The target was coenzyme PQQ synthesis protein D (PqqD) from Insolitispirillum peregrinum.

Target sequence: MIEETDMISRNQTILSVDVHDETVLFSAKNGMYYNLSATSREIWARLADPIRVGSLYDDLTSFYGGERAVIATDAGAFLLHLQGLGVVEVTRGPVGSE

Starting nanobody, numbered sequentially along the chain: QVQLVESGGSLVQPGGSLRLSCAASGRTSSIEYMGWFRQAPGKEREFVAAINLKFGIWNYADSAKGRFTLSRDNTKNTVYLQMNSLKPDDTAVYYCAAAVNSIGDFSADLAEYWGQGTQVTVSS

Backbone model:
Amino acid sequence: MIEETDMISRNQTILSVDVHDETVLFSAKNGMYYNLSATSREIWARLADPIRVGSLYDDLTSFYGGERAVIATDAGAFLLHLQGLGVVEVTRGPVGSE
Amino acid sequence: QVQLVESGGSLVQPGGSLRLSCAASGRTSSIEYMGWFRQAPGKEREFVAAINLKFGIWNYADSAKGRFTLSRDNTKNTVYLQMNSLKPDDTAVYYCAAAVNSIGDFSADLAEYWGQGTQVTVSS
């Protein structure tokens, strides 16, 4: 599972280009093109640099409004999906350091 | 509880175009993935294109890139596959498929619902 203390970033082997209102990702490893639009494009844009997952949820809550718990649940499921596609990398934060 | 009905398969010349439709009915609110697979004679069924309806992500196999476009009519629970610049290698039965819960890429093993298929033949 992805935890709020985890760091998440784009997989550097994934090519990303904007086309009109969409972002197109290419995975040479999978032989797949992925088109992101609307909310998925917005979240992807916030992954341009490594970010703590909890900070991402805070940003999305500020941007969209609503309950943070709902946003964290929905965005967390989306991040798991991106990890399953191999387009992001998740790095565990230091366990027990804080 | 979900039914998928494909249409639009036909015989076309190389370089031609076709638009396939897949209409979903029944308990469609639980569907999180819809997409297209194809199977040529003597070959395994292969992924063509899909939309993750939960996250709004569209994906295409390398063989479809630049030639096929997936689109959606939300009001009719229908996805379309616009196929341009068709080649003889595109000849296959095209199947619509759907899944209720899916994380990651849309595989044939993940698909829970299948249409009957529509034949696309590109004359050679």
């Amino acid at each position: 599972m992805i935890e709020e203390t985890d760091m998440i970033s784009r997989n550097q082997t994934i090519l990303s280009v904007d086309v009109h209102d969409e972002t197109v990702l290419f995975s040479a490893k999978n032989g797949m093109y992925y088109n992101l639009s609307a909310t998925s494009r917005e979240i992807w844009a916030r992954l341009a640099d490594p970010i703590r997952v909890g900070s991402l949820y805070d940003d999305l809550t500020s941007f969209y409004g609503g309950e943070r718990a709902v946003i964290a649940t929905d965005a967390g499921a989306f991040l798991l999906h991106l990890q399953g596609l191999g387009v992001v990398e998740v790095t565990r934060g230091p366990v027990g350091s804080e | 509880q979900v039914q998928l009905v494909e249409s639009g398969g036909s015989l076309v010349q190389p370089g031609g175009s076709l638009r396939l439709s897949c209409a979903a009915s029944g308990r469609t609110s639980s569907i999180e993935y819809m997409g297209w697979f194809r199977q040529a004679p003597g070959k395994e069924r292969e992924f063509v294109a899909a939309i993750n309806l939960k996250f709004g992500i569209w994906n295409y196999a390398d063989s479809a890139k630049g030639r096929f476009t997936l689109s959606r009519d939300n009001t009719k629970n229908t996805v379309y596959l616009q196929m341009n610049s068709l080649k003889p290698d595109d000849t296959a039965v095209y199947y619509c498929a759907a899944a209720v819960n899916s994380i990651g890429d849309f595989s044939a093993d993940l698909a829970e619902y299948w249409g009957q298929g529509t034949q696309v033949t590109v004359s050679s």

Nothing was measured in a laboratory: every structure was a prediction, and each effect was judged by computation.

## Mutant 1: G104T

Gly104, in the binder's CDR3, made a backbone hydrogen bond to His81 on a target helix. Its replacement by threonine was predicted to destabilize the complex. No reliable binding geometry emerged. Glycine fits tight spaces and permits unusual backbone angles, and threonine may have compromised either property.

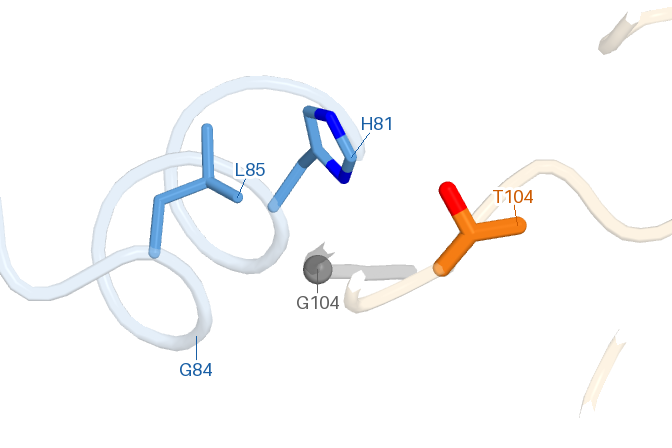
G104T near target His81, Gly84 and Leu85, with the old side chain in gray, the new one in orange and target residues in blue. Each close-up shows one of several predicted models, with close polar atoms joined by dashes; the text goes by what most predictions agree on, which may be fewer bonds.

## Mutant 2: I57V

In CDR2, Ile57 rested against the target's Tyr34, Leu36 and Phe78, between a strand and a helix. With valine there, the mutant performed about as well as the parent sequence, which was retained. Val57 touched only Leu36, but it remained nonpolar and branched at the beta carbon, which apparently sufficed.

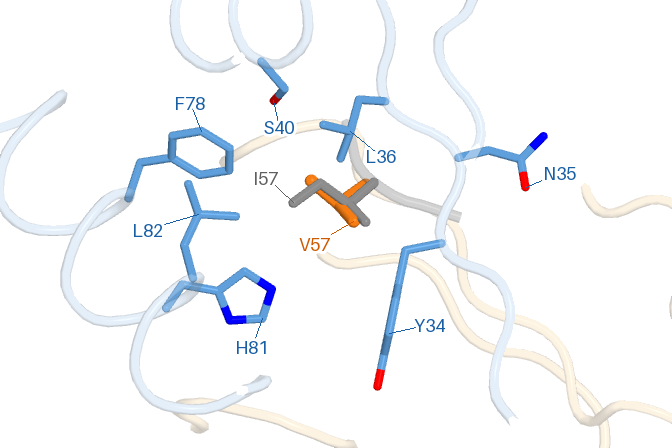
I57V among target Tyr34, Leu36 and Phe78.

## Mutant 3: N59T

Asn59 of CDR2 lay against Tyr34 on the target strand. The threonine mutant outperformed by a wide margin in silico and became the parent sequence. Thr59 touched both Met32 and Tyr34, although binder Trp58 stopped packing against target Asn35. Threonine favors an extended backbone and offers a methyl group, both plausible advantages beside these largely nonpolar strand residues.

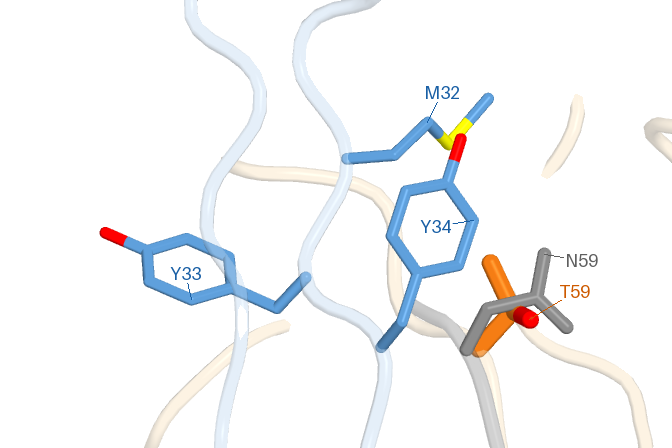
N59T beside target Met32, Tyr33 and Tyr34.

## Mutant 4: I57T

In the parent sequence, Ile57 now contacted target Leu36 and Phe78. Threonine in its place was far inferior by the score, and the binder could not be placed with confidence. Threonine is shaped much like the tolerated valine, so the likely problem was a hydroxyl group in greasy surroundings.

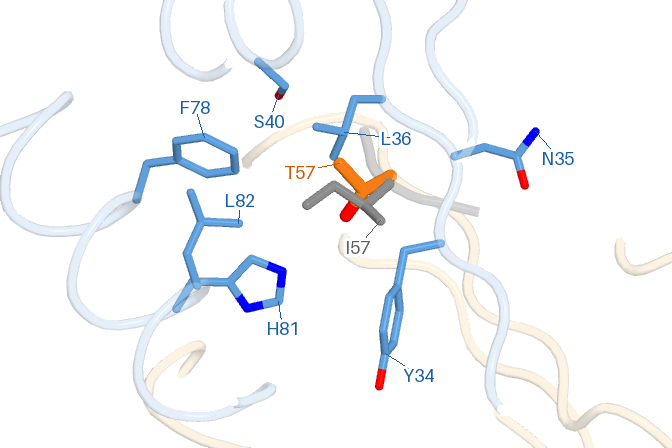
I57T with target Tyr34, Leu36 and Phe78.

## Mutant 5: S102D

Ser102 of CDR3 hydrogen-bonded through its backbone to target His81. The aspartate mutant was expected to be a weaker binder. Asp102 both touched His81 and hydrogen-bonded to it, but binder Ile103 and Gly104 lost their contacts with that histidine, and Asp105 no longer packed against target Tyr34. One local gain seemed to have unsettled the rest of the loop.

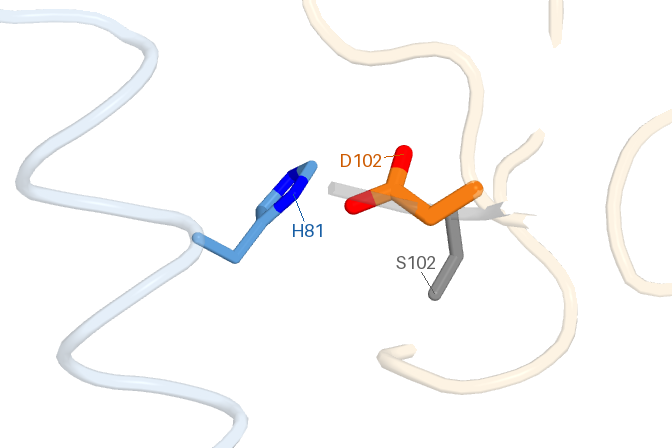
S102D next to target His81.

## Mutant 6: G104L

Leucine replaced binder Gly104, whose backbone bonded to target His81. This was predicted to destabilize the complex severely, and no dependable pose was found. As with threonine, the loop probably could not accommodate a side chain while holding its backbone against the helix.

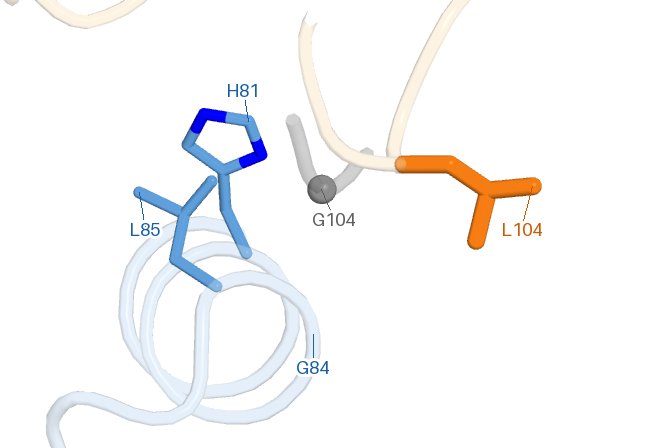
G104L near target His81, Gly84 and Leu85.

## Mutant 7: I57S

Binder Ile57, in contact with target Leu36 and Phe78, was changed to serine. The mutant underperformed badly in silico, and its position on the target was uncertain. Small and polar, serine presumably left this hydrophobic patch poorly covered.

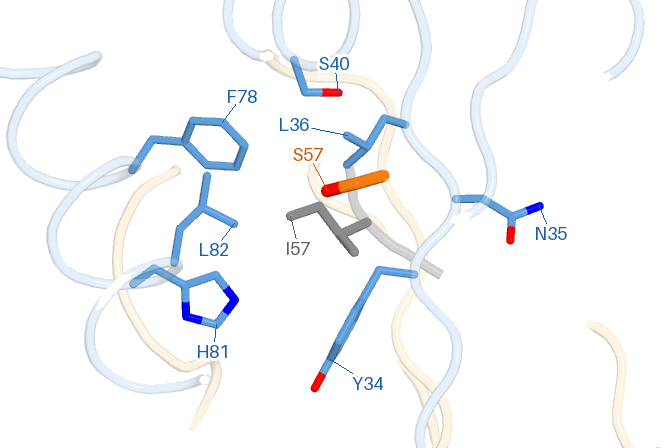
I57S amid target Tyr34, Leu36 and Phe78.

## Mutant 8: G104Y

This replacement put tyrosine at binder Gly104, a backbone partner of target His81. By the score, the result was inferior to the parent sequence. Tyr104 had no consistent contact with the target, binder Ile103 let go of His81, and Asp105 lost both its hydrogen bond and its packing with target Tyr34. The ring appeared to have displaced CDR3, again suggesting a need for glycine.

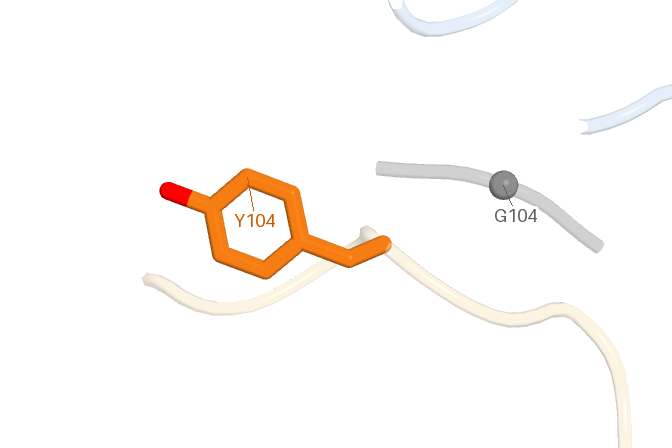
G104Y, with the old binder laid onto the new pose and no target residue close enough to be drawn.

## Mutant 9: F55T

Phe55 of CDR2 covered Ala77, Phe78 and His81 on the target helix. With threonine instead, the design was expected to be a much weaker binder. The prediction gave no trustworthy arrangement of the two chains. A short, partly polar side chain probably could not span the surface that the ring had covered.

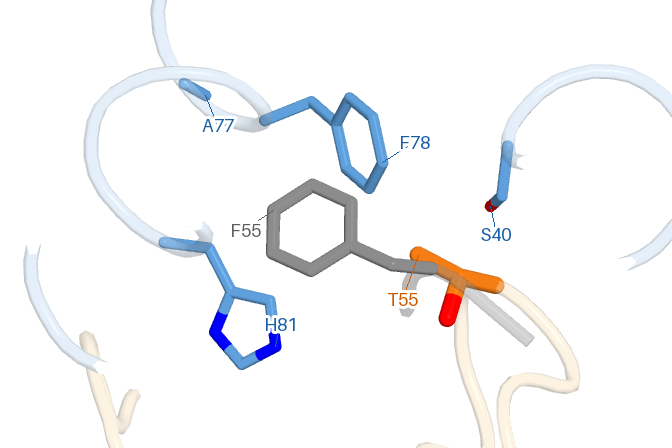
F55T laid onto the earlier design's pose, near target Ser40, Ala77, Phe78 and His81.

## Mutant 10: I57L

Binder Ile57, which lay on target Leu36 and Phe78, was exchanged for its isomer leucine. A large destabilization of the complex was predicted, with no convincing pose. Hydrophobicity alone was therefore not enough. Leucine branches one carbon farther out than isoleucine or valine, so the site seemed to require beta branching as well.

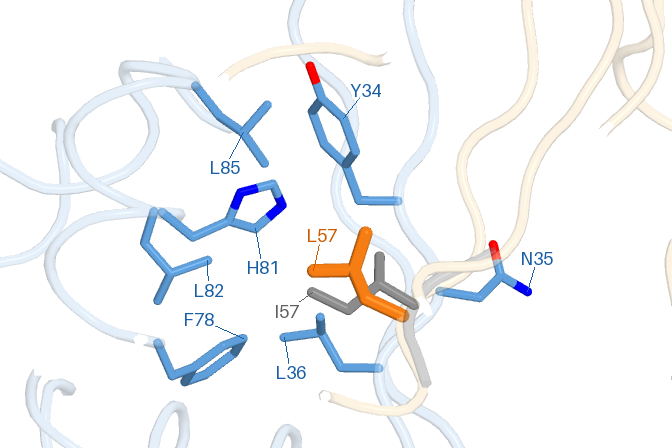
I57L among target Tyr34, Leu36, Phe78 and Leu82.

## Mutant 11: Y33F

The binder's own Tyr33, in CDR1, only grazed target His81. Removing its hydroxyl gave a mutant that underperformed in silico. Phe33 still grazed His81, while binder Ile57 gained contact with target Tyr34 and Ile103 lost contact with His81. The hydroxyl may have helped to position CDR3, but the contacts offered no clear explanation.

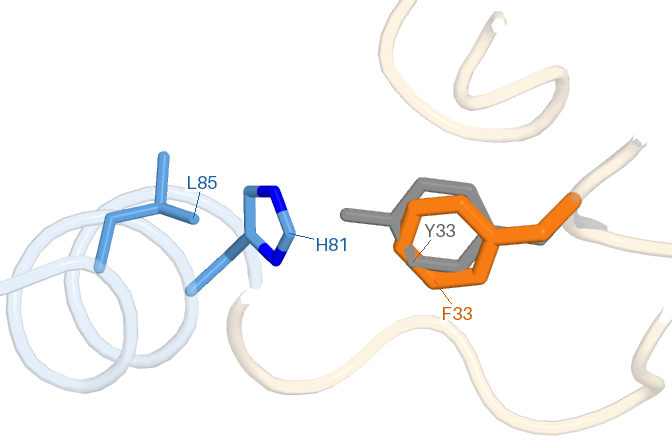
Binder Y33F near target His81 and Leu85.

## Mutant 12: F55S

Serine took the place of binder Phe55, the ring lying over target Ala77, Phe78 and His81. The mutant was greatly inferior by the score and could not be positioned reliably. Like the threonine result, this pointed to a need for a broad nonpolar surface against the helix.

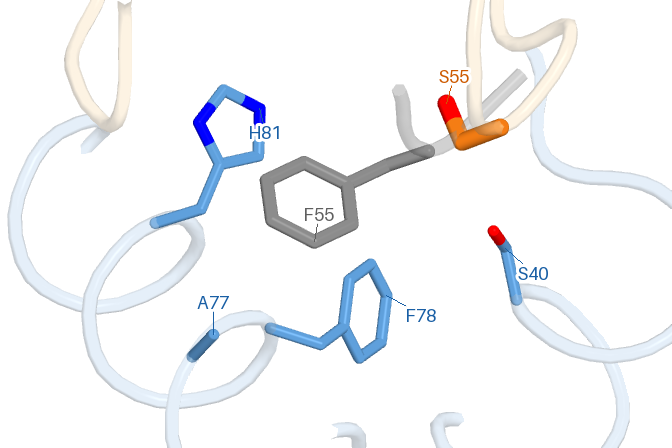
F55S laid onto the earlier design's pose, beside target Ser40, Ala77, Phe78 and His81.

## Mutant 13: D105N

Asp105 in CDR3 hydrogen-bonded to target Tyr34 and leaned on Tyr34 and Leu85. Asparagine was predicted to stabilize the complex, and this mutant became the parent sequence. Asn105 kept the hydrogen bond and the Leu85 contact. It no longer packed against Tyr34, but binder Ile57 regained that contact. A neutral amide is probably less costly than a charged carboxylate to shield from water beside a leucine.

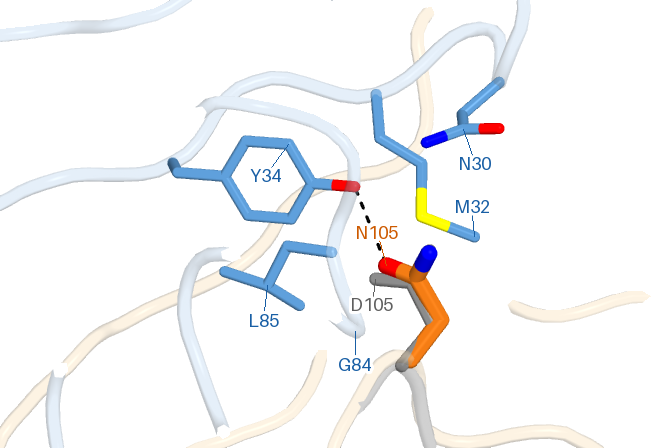
D105N with target Met32, Tyr34 and Leu85.

## Mutant 14: S102D

In the current parent sequence, binder Ser102 had no stable contact with the target. Aspartate, tested again in this background, was expected to give a far weaker binder. Asp102 hydrogen-bonded to target His81, and framework Lys65 gained a hydrogen bond to target Asn35, yet binder Ile103 again came away from His81. The added bonds evidently did not compensate for a carboxylate that seemed to disturb the loop.

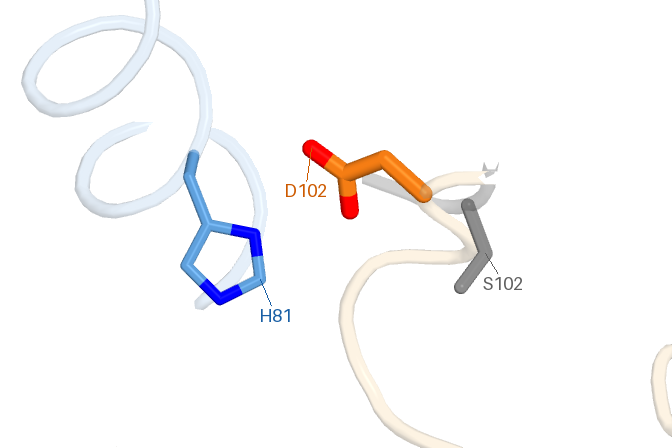
S102D beside target His81.

## Mutant 15: I103T

Ile103 of CDR3 rested on target His81. Replacing it with threonine left the predicted stability essentially unchanged, and the parent sequence was kept. Thr103 merely brushed target Leu80 and His81, and binder Ile57 lost its contact with Tyr34. Packing by Ile103 thus seemed dispensable, and its loss in other mutants may have been a symptom of loop movement.

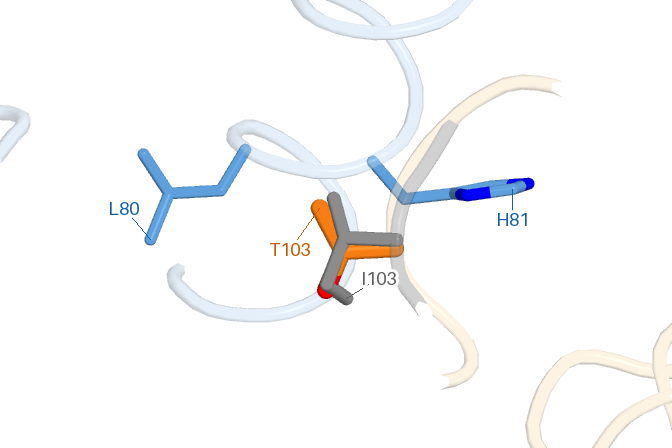
I103T near target Leu80 and His81.

## Mutant 16: G56D

Gly56 in CDR2 made only glancing contact with target Asn35, Ser37 and Ser40. The aspartate mutant was superior by the score and was carried forward as the parent sequence. Asp56 formed a hydrogen bond with Ser37 in a target loop. This polar spot apparently had room for a side chain, and a serine hydroxyl is a good partner for a carboxylate.

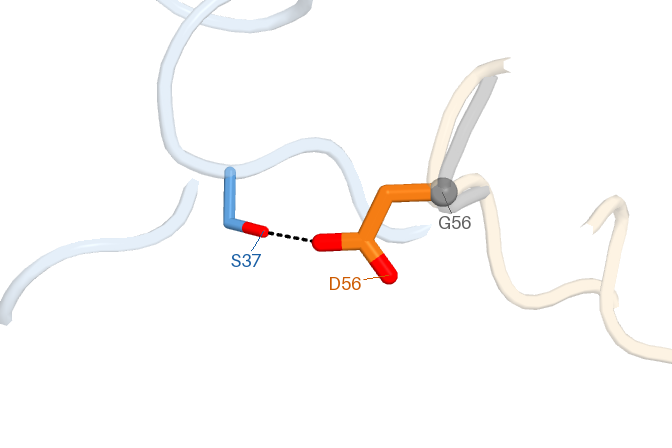
G56D next to target Ser37.

## Mutant 17: F55L

Binder Phe55 covered target Ala77, Phe78 and His81, while its backbone hydrogen-bonded to Ser40. The leucine mutant underperformed heavily in silico. Leu55 kept all these contacts except Ala77. Elsewhere, binder Tyr33 and Ile57 gained contacts with His81, while Ser102 lost a backbone bond to it and Asp62 stopped packing against target Gly31. Since even a nonpolar substitute fared poorly, the size and flatness of the ring probably mattered.

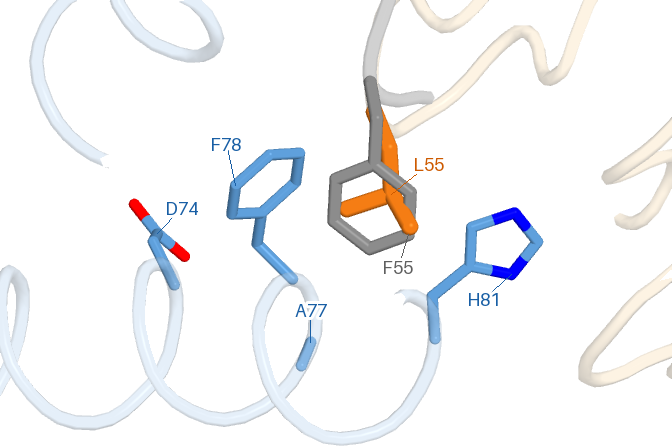
F55L against target Asp74, Ala77, Phe78 and His81.

## Mutant 18: T59N

Binder Thr59, touching target Met32 and Tyr34, was returned to asparagine. The reversion was predicted to destabilize the complex. Asn59 reached only Tyr34, so in two backgrounds the advantage of threonine coincided with the Met32 contact, supporting the idea that this packing helped.

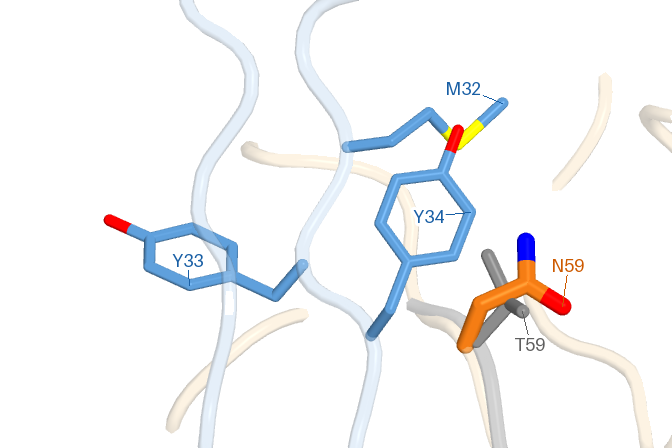
T59N beside target Met32, Tyr33 and Tyr34.

## Mutant 19: W58Y

Trp58 of CDR2 paired with target Asn35 through a hydrogen bond between their backbones. The tyrosine mutant was expected to bind about as well as the parent sequence and was not adopted. Tyr58 preserved the bond, consistent with a role played mainly by the backbone. Binder Asp56 lost its bond to Ser37, and Ile57 and Asp62 lost packing against Tyr34 and Gly31, respectively. The absence of a penalty cautioned against crediting too much to any one contact.

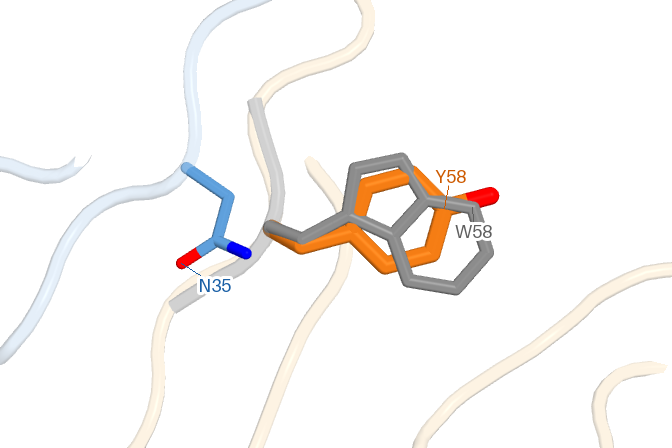
W58Y next to target Asn35.

## The resulting design and the target's preferences

The best design was mutant 16, which combined N59T, D105N and G56D. It had a confidently modelled interface and far outperformed the starting nanobody in silico.

Final sequence: QVQLVESGGSLVQPGGSLRLSCAASGRTSSIEYMGWFRQAPGKEREFVAAINLKFDIWTYADSAKGRFTLSRDNTKNTVYLQMNSLKPDDTAVYYCAAAVNSIGNFSADLAEYWGQGTQVTVSS

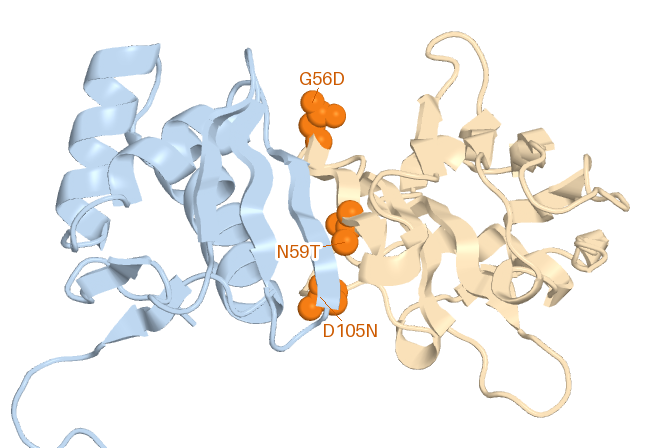
The whole final complex, with the target in pale blue, the binder in pale orange and the side chains that differ from the start as orange spheres.

The predictions favored a binder that held a target strand and the neighboring helix together. Along the strand, the backbones of binder Trp58, Tyr60 and Asp62 paired with target Asn35, Tyr33 and Gly31, and position 58 accepted either aromatic residue tested. Threonine was preferred at 59, against target Met32 and Tyr34. Framework Phe47 and Lys65 added packing but were never varied.

The hydrophobic core called for phenylalanine at binder position 55, over target Ala77, Phe78 and His81, and a nonpolar, beta-branched residue at 57, against Leu36. Around it, the predictions favored aspartate at 56 near target Ser37, neutral asparagine at 105 bonding to target Tyr34, and glycine at 104 with its backbone bonded to His81. Position 103 tolerated threonine.

The choices to avoid, by these predictions, were smaller side chains at binder position 55, polar residues or leucine at 57, aspartate at 102, any of the tested side chains at 104, and loss of the hydroxyl from the binder's Tyr33.